The surface this binder covers is a largely hydrophobic patch, formed mainly by helices and a short loop, on the pyrroloquinoline quinone biosynthesis protein PqqD from Alphaproteobacteria. The binder is a 124-residue nanobody. Nothing here comes from an assay: every structure and every effect on binding is a model's prediction.

Target: MIGATSQPRLARGVRLQADRVRGGFNLLAPEHVLRVNASSVAILDLCDGQRSLDQIVDQLATNYAIDRDRIERDARALLDDLVARRMVEA

Starting nanobody: QVQLQESGGGLVQAGGSLRLSCTTSGFDIIYHPVSWFRQAPGEEREFVGAIIVAFDYTDYADSVKGRFTISRDNAKNTFYLQMNSLKTEDTAVYYCAKPRKGAKSLRTDGMKYWGQGTQVTVSS

Predicted complex (target, then binder):
């Protein structure tokens, strides 16, 4: 499970790329592609390997002026899933 | 530059419905919060509701919960306020607004950009 001090980043060879045909975004990995929604893009844009999860959540709460606990739940759920898929490293 | 413009106000009988539009430019409604406020004569502006499209978050004032719904059309950069079961106390000028960077609440005076307003009058 990702913790508050974890510093997530996209795994080696994984990129976030705009889908110029269908709109939205995809996570591109060497052997597969995963389509991601707008909240995932907002979260992953802050996953630079240097921000802690706590800092990512704080920044999102500030950017969107919404409840920190809701942002934290959404961020943890996304990042835990992507760590399990080996698309994010923490 | 950020701009917001309300439309769709008018006269409606109590119990009726009305849909307001907020057409925006200068920002992407998917990634930026927007709010609806209203102001009746002689009263302060009152929060009505807010939406953050990217996170599927909506928030509504208690006085309108279950009667009003915010939706959007991302292609038109427009969001909507569907008002059902209207009451005479819903009579007001309705505004859409966008918060300043770093605002801590969508319910308070953290709004930087405002539309011109659209009048809604509910007769009984």
């Amino acid at each position: 499970m990702i913790g508050a001090t974890s510093q997530p980043r996209l795994a080696r060879g994984v990129r976030l790329q705009a889908d110029r045909v269908r709109g939205g975004f995809n996570l591109l990995a060497p052997e597969h592609v995963l389509r991601v929604n707008a909240s995932s893009v907002a979260i992953l844009d802050l996953c630079d390997g240097q921000r802690s999860l706590d800092q990512i959540v704080d920044q999102l709460a500030t950017n969107y002026a919404i409840d920190r606990d809701r942002i934290e739940r959404d961020a943890r759920a996304l990042l835990d899933d992507l760590v399990a898929r080996r698309m994010v490293e923490a | 530059q950020v701009q917001l413009q309300e439309s769709g106000g008018g006269l409606v009988q109590a119990g009726g419905s009305l849909r307001l539009s907020c057409t925006t430019s200068g920002f992407d409604i998917i990634y930026h919060p927007v709010s609806w406020f209203r102001q009746a004569p002689g009263e302060e502006r009152e929060f009505v509701g807010a939406i953050i499209v990217a996170f599927d978050y909506t928030d509504y004032a208690d006085s309108v919960k279950g009667r009003f719904t915010i939706s959007r059309d991302n292609a038109k950069n427009t969001f909507y306020l569907q008002m059902n079961s209207l009451k005479t106390e819903d009579t007001a000028v309705y505004y859409c607004a966008k918060p300043r960077k770093g605002a801590k609440s969508l319910r308070t005076d953290g709004m930087k950009y405002w539309g011109q307003g659209t009048q809604v009058t509910v007769s009984s």

Numbering runs sequentially along each chain rather than by an antibody scheme. All three of the nanobody's binding loops, the CDRs, meet the patch. In CDR1, Tyr31 rests on target Ala38 and Pro33 on target Tyr64. CDR2 brings Ile52, Ala54, Phe55 and Tyr57 against the helices and loop, and in CDR3, Leu106 lies on target Ala65. Each round mutates the parent, meaning the best design so far.

## Round 1: G102D+K104P

Q: What's the binding outcome of G102D+K104P?

A: A predicted reduction. In the parent's CDR3, Gly102 only grazes target Thr62, and Lys104 target Ala65. The variant cannot be placed reliably on the target. Losing a glycine and adding a proline both restrict a backbone, so the pair may distort the loop. Neither is kept.

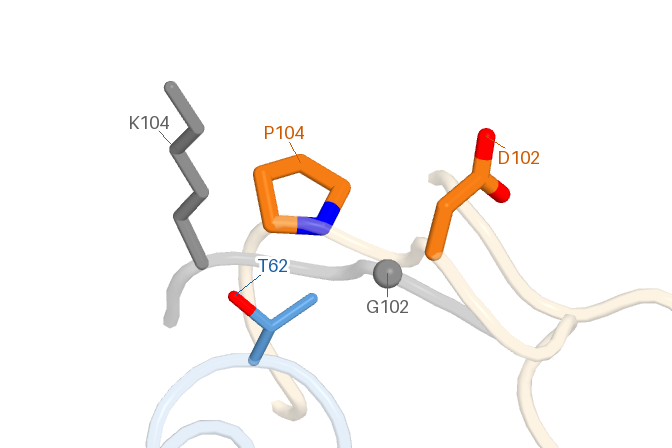
G102D+K104P near target Thr62, with old side chains in gray, new ones in orange and target residues in blue. The close-ups each come from a single predicted structure, whose polar contacts are dashed; some don't hold up in repeat predictions, and the text doesn't count them.

## Round 2: I52Y

Q: With I52Y, does the binder become less sticky toward the target?

A: Yes, less sticky, the model predicts. Ile52 of CDR2 nestles against target Tyr64 and Ile66, whereas tyrosine leaves the binding geometry uncertain. Its long ring is probably too bulky for that spot, and isoleucine stays.

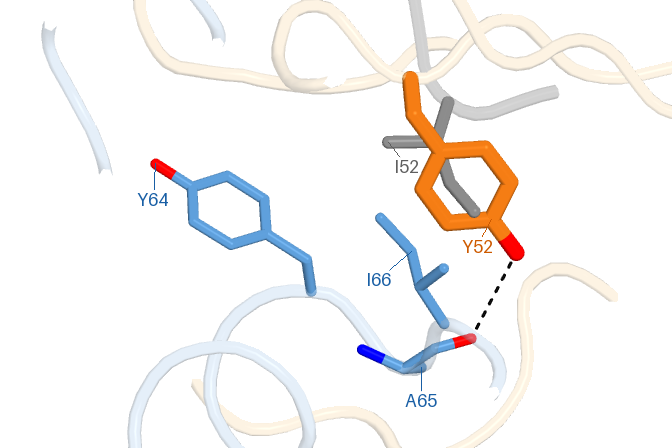
I52Y beside target Tyr64, Ala65 and Ile66.

## Round 3: I30R+K104G

Q: Is this binder improved by I30R+K104G?

A: It appears not; predicted binding worsens. Binder Ile30 and Lys104 merely brush target Ala38 and Ala65, respectively. Adding a charge to CDR1 while removing one from CDR3 yields no dependable complex, which such light contacts do not explain. The parent stands.

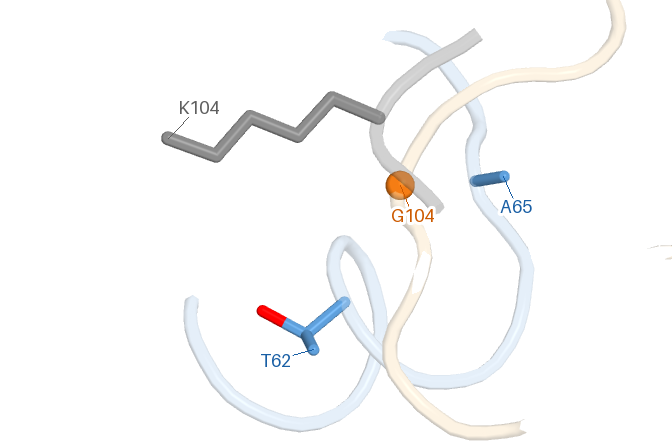
K104G near target Thr62 and Ala65, with the variant overlaid on the parent's pose.

## Round 4: P33L+Y57D

Q: True or false: P33L+Y57D would outperform the parent in binding the target.

A: False, it is expected to underperform. Binder Pro33 sits on target Tyr64, and binder Tyr57 lies across target Ile66 and Arg70. Aspartate could in principle pair with that arginine, but no credible pose emerges to support this. Losing either the rigid proline or the broad aromatic ring might be responsible, and both mutations are dropped.

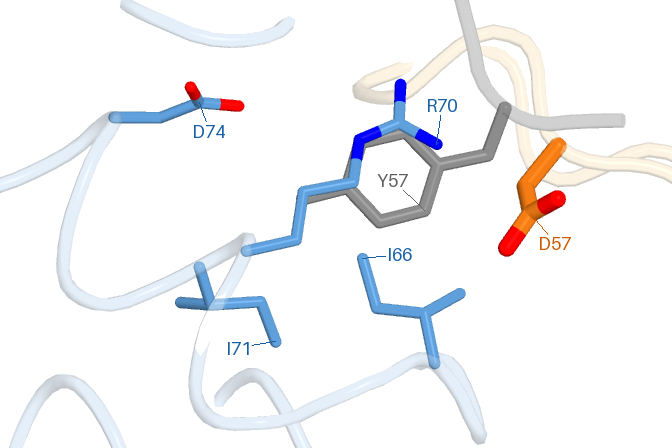
Y57D with target Ile66, Arg70, Ile71 and Asp74.

## Round 5: Y31F+S105T

Q: What happens to affinity when Y31F+S105T is introduced?

A: Predicted affinity rises. Where binder Tyr31 rests on target Ala38, Phe31 also reaches target Phe25, Val41 and Ala42, and makes a backbone hydrogen bond to target Tyr64. Shedding the polar hydroxyl plausibly lets the ring settle among these hydrophobic side chains.

In CDR3, Thr105 skims target Ala65 just as serine does, while binder Tyr57 loses its contact with target Ile66. The contacts point toward Phe31, but the two mutations are not tested separately. Both pass into the new parent.

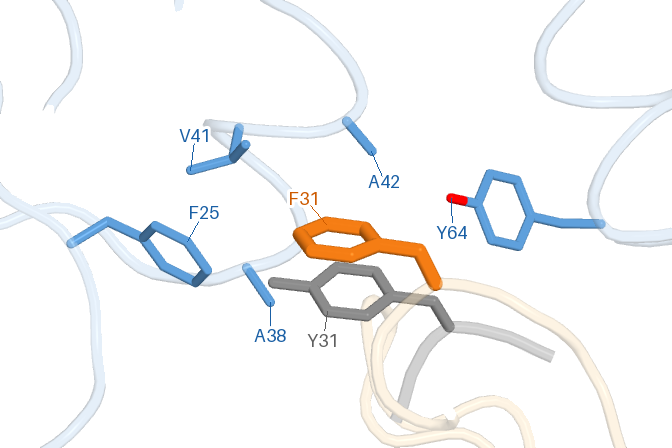
Y31F among target Phe25, Ala38, Val41, Ala42 and Tyr64.

## Round 6: A103Q+T105F

Q: For binding, is A103Q+T105F an upgrade or a downgrade?

A: A large predicted downgrade. Binder Ala103 lightly touches target Thr62 and Ala65, and binder Thr105 grazes the same alanine. With both enlarged, the model finds no convincing fit. This edge of CDR3 may lack room for the added bulk, and the parent is retained.

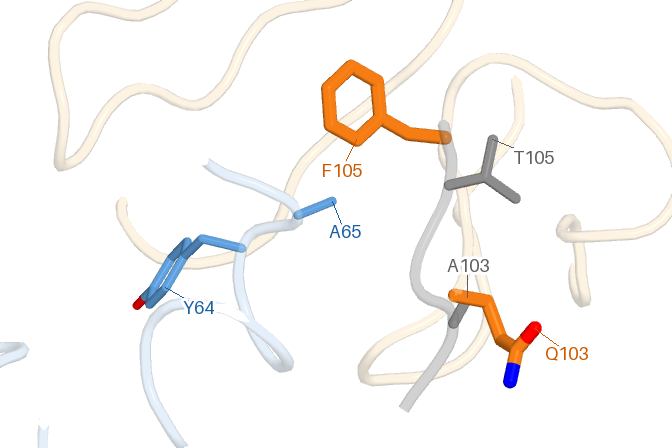
A103Q+T105F by target Tyr64 and Ala65, overlaid on the parent's pose.

## Round 7: A54N+F55A

Q: What's the binding outcome of A54N+F55A?

A: A steep reduction in modelled binding. In the parent's CDR2, Ala54 sits against target Ala38 and shares a backbone-to-backbone hydrogen bond with target Ser39. Its neighbor Phe55 contacts target Ser39, Ala42, Tyr64, Ile66 and Ile71, with a backbone hydrogen bond to target Arg70.

The variant has no trustworthy pose and is discarded. Alanine probably leaves a hollow where the ring was, and asparagine may crowd the closely spaced backbones, though their effects cannot be separated here.

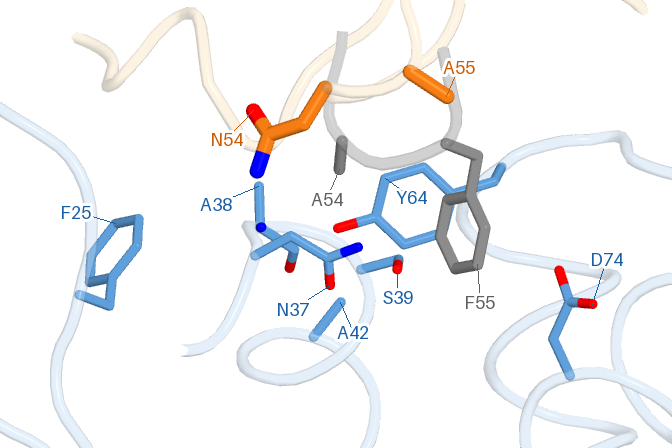
A54N+F55A overlaid on the parent's pose, among target residues including Ala38, Ser39, Ala42 and Tyr64.

## Round 8: P33V

Q: Does P33V make the binder less sticky?

A: Yes, far less sticky in the prediction. Binder Pro33 leans on target Tyr64, and this swap alone leaves the docking unresolved. Valine is also small and hydrophobic, which suggests that proline's ring shape or its restraint on the CDR1 backbone is what matters. Proline stays.

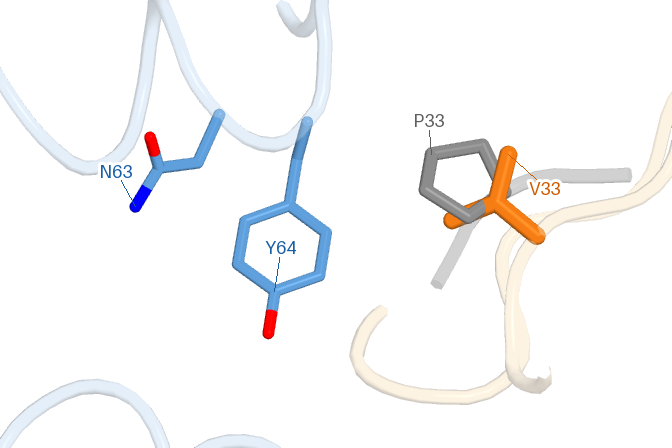
P33V beside target Asn63 and Tyr64, overlaid on the parent's pose.

## Round 9: L106T

Q: Is the binder improved by L106T?

A: It appears not; computed binding worsens sharply. Leu106 of CDR3 covers target Ala65, and with threonine the nanobody has no clear placement. A shorter, more polar side chain probably cannot shield that alanine's methyl group as well. The parent keeps leucine.

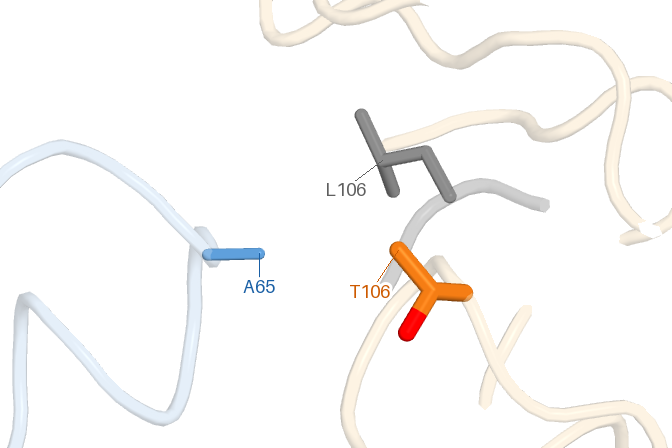
L106T next to target Ala65.

## Round 10: K104T+L106M

Q: True or false: K104T+L106M would outperform the parent.

A: False, it is predicted to underperform by a wide margin. Binder Lys104 brushes target Thr62 and Ala65, and binder Leu106 presses on the latter. The variant's contacts cannot be read with confidence. Methionine is hydrophobic but more flexible than leucine and may pack less firmly, although losing the lysine could also be the cause. Neither mutation is adopted.

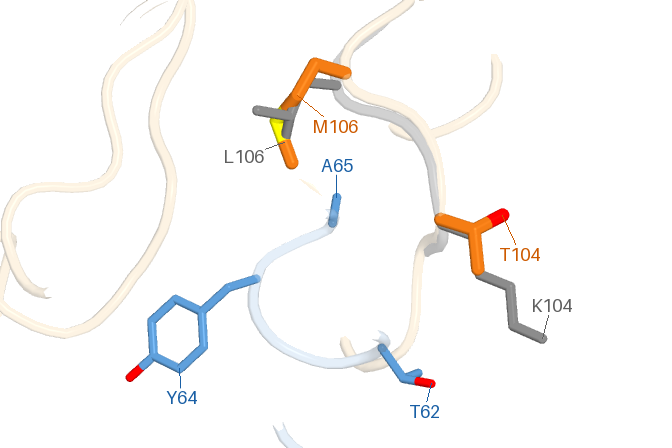
K104T+L106M near target Thr62, Tyr64 and Ala65, overlaid on the parent's pose.

## Round 11: F31W+P33L

Q: What happens to affinity with F31W+P33L?

A: Predicted affinity falls a long way. The parent's Phe31 fits among target Phe25, Ala38, Val41 and Ala42, with its Pro33 on target Tyr64; the variant gives no reliable arrangement. Tryptophan may be too large, but round 8 suggests that losing the proline could be enough. The parent carries on.

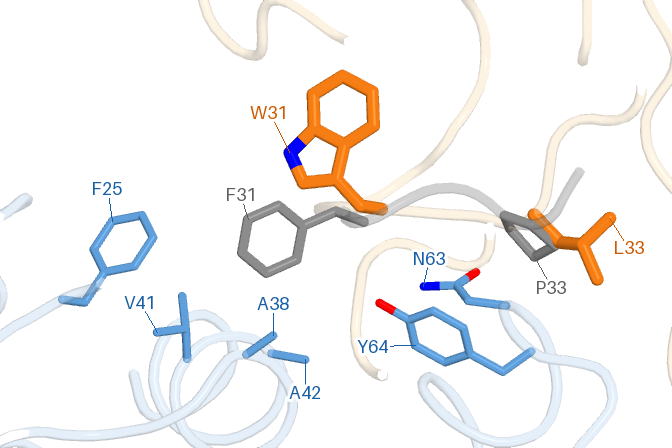
F31W+P33L with target Phe25, Ala38, Val41, Ala42, Asn63 and Tyr64.

## Round 12: I30V+P33D

Q: Is I30V+P33D an upgrade or a downgrade for binding?

A: A major downgrade, according to the model. Valine trims binder Ile30, which hardly meets target Ala38, while aspartate replaces the proline against target Tyr64. No well-defined complex results, and the pair is set aside. Trading a rigid, nonpolar ring for a charge seems the likelier problem.

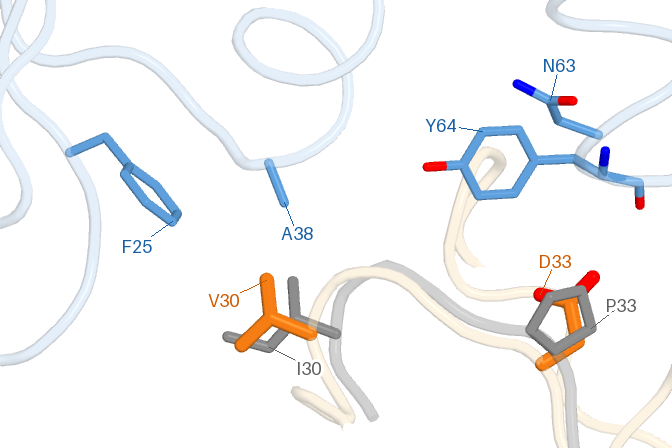
I30V+P33D near target Phe25, Ala38, Asn63 and Tyr64, overlaid on the parent's pose.

## Round 13: I30L+P33M

Q: What does I30L+P33M do to binding?

A: It brings a large predicted reduction. Both CDR1 positions, which face target Ala38 and Tyr64 in the parent, remain hydrophobic, yet the pose becomes uncertain. This fits the idea that greasiness cannot substitute for proline's geometry. The parent is unchanged.

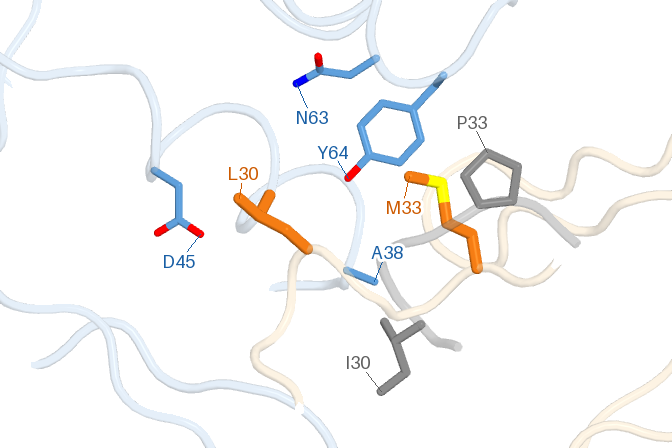
I30L+P33M with target Ala38, Asp45, Asn63 and Tyr64.

## Round 14: I52V+L106F

Q: With I52V+L106F, does the binder become less sticky?

A: No, it is predicted to become stickier. Binder Val52 keeps isoleucine's contacts with target Tyr64 and Ile66, and binder Phe106 takes over from leucine on target Ala65. Nearby, binder Tyr57 regains target Ile66.

The smaller valine may let CDR2 settle closer, and phenylalanine may offer the alanine a broader nonpolar face. Neither can be credited alone, and together they define the new parent.

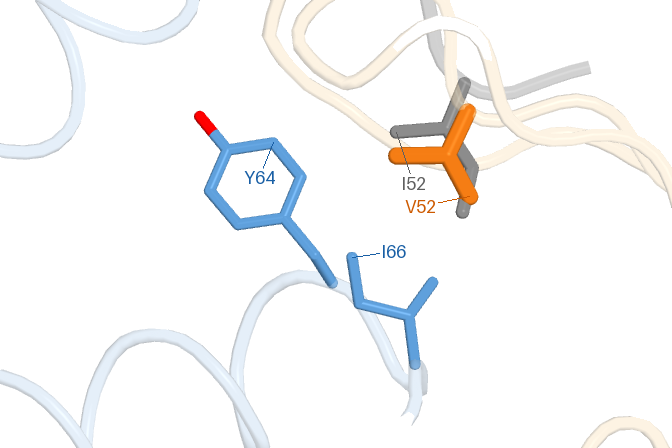
I52V against target Tyr64 and Ile66.

## Round 15: P99K

Q: Is the binder improved by P99K?

A: It appears so, with a large gain in predicted binding. Pro99 of CDR3 has no consistent contact with the target. Lys99 hydrogen bonds to the backbone of target Thr62 and Asn63 and lies against target Ala65, while binder Lys101 picks up a contact with target Asn63.

A target helix ends here, and helix ends of this kind typically expose carbonyl oxygens. Lysine's long arm and positive tip seem well suited to reach them, and removing proline may also free CDR3 to adjust. This variant becomes the parent.

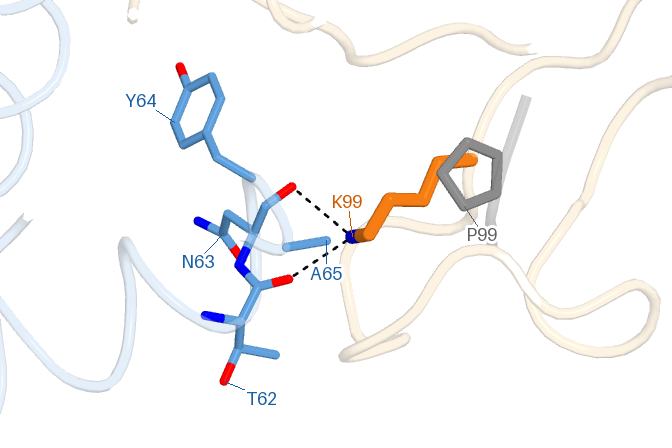
P99K beside target Thr62, Asn63, Tyr64 and Ala65.

## Round 16: A54L

Q: True or false: A54L would bind better than the parent.

A: False, it is expected to do far worse. Binder Ala54 lies on target Ala38, close enough for its backbone to bond with that of target Ser39. With leucine, no secure fit is found, probably because the larger side chain pushes the backbones apart. Alanine stays.

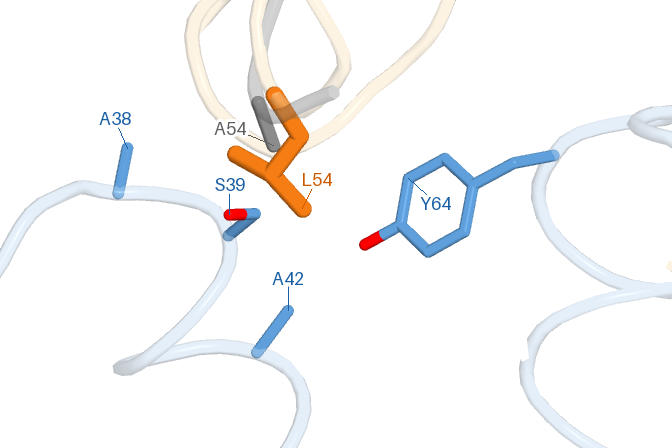
A54L with target Ala38, Ser39, Ala42 and Tyr64.

## Round 17: F55N

Q: What happens to affinity when F55N is introduced?

A: Modelled affinity drops steeply. Binder Phe55 bridges target Ser39 and Ala42 on one side and target Tyr64, Ile66 and Ile71 on the other. Asparagine gives no convincing complex, presumably because a small polar amide cannot fill this mostly hydrophobic space. The mutation is not kept.

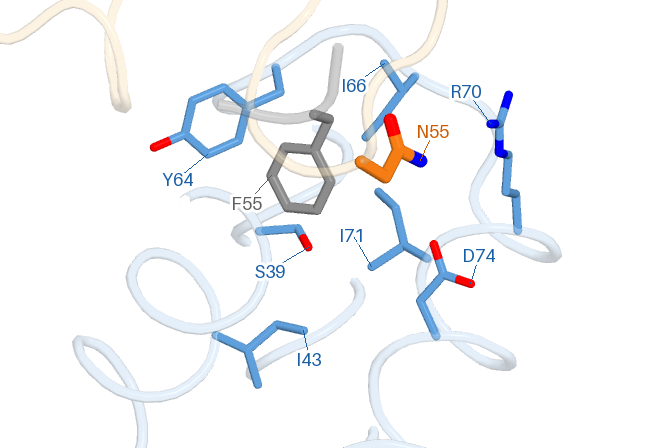
F55N among target residues including Ser39, Tyr64, Ile66, Arg70 and Ile71.

## What this target wants

The best design is the one from round 15, carrying Y31F+I52V+P99K+S105T+L106F. It is predicted to bind far better than the starting nanobody, and its interface is modelled with confidence.

Final nanobody: QVQLQESGGGLVQAGGSLRLSCTTSGFDIIFHPVSWFRQAPGEEREFVGAIVVAFDYTDYADSVKGRFTISRDNAKNTFYLQMNSLKTEDTAVYYCAKKRKGAKTFRTDGMKYWGQGTQVTVSS

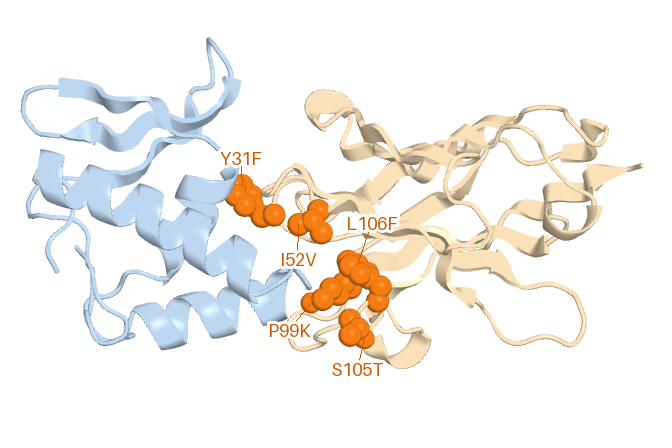
The final complex, with the target in pale blue, the binder in pale orange and side chains that differ from the start as orange spheres.

The predictions favor closely fitted hydrophobic side chains. On the binder, that means phenylalanine at 31 against target Phe25, Ala38 and Val41, and another at 55 between target Ala42, Tyr64, Ile66 and Ile71. Around these rings, they favor proline at 33, a compact aliphatic residue at 52 and a small alanine at 54, with binder Tyr57 retained on target Ile66. In CDR3, they favor a large nonpolar residue at 106 over target Ala65, and lysine at 99 to bond with the backbone of target Thr62 and Asn63.

They argue against replacing binder Pro33, adding bulk at 52 or 54, and putting small polar residues at 55 or 106. Even the binder's lightly touching positions call for care: every variant that changes 30, 102, 103 or 104 is predicted to bind worse, although none of those changes is tested alone.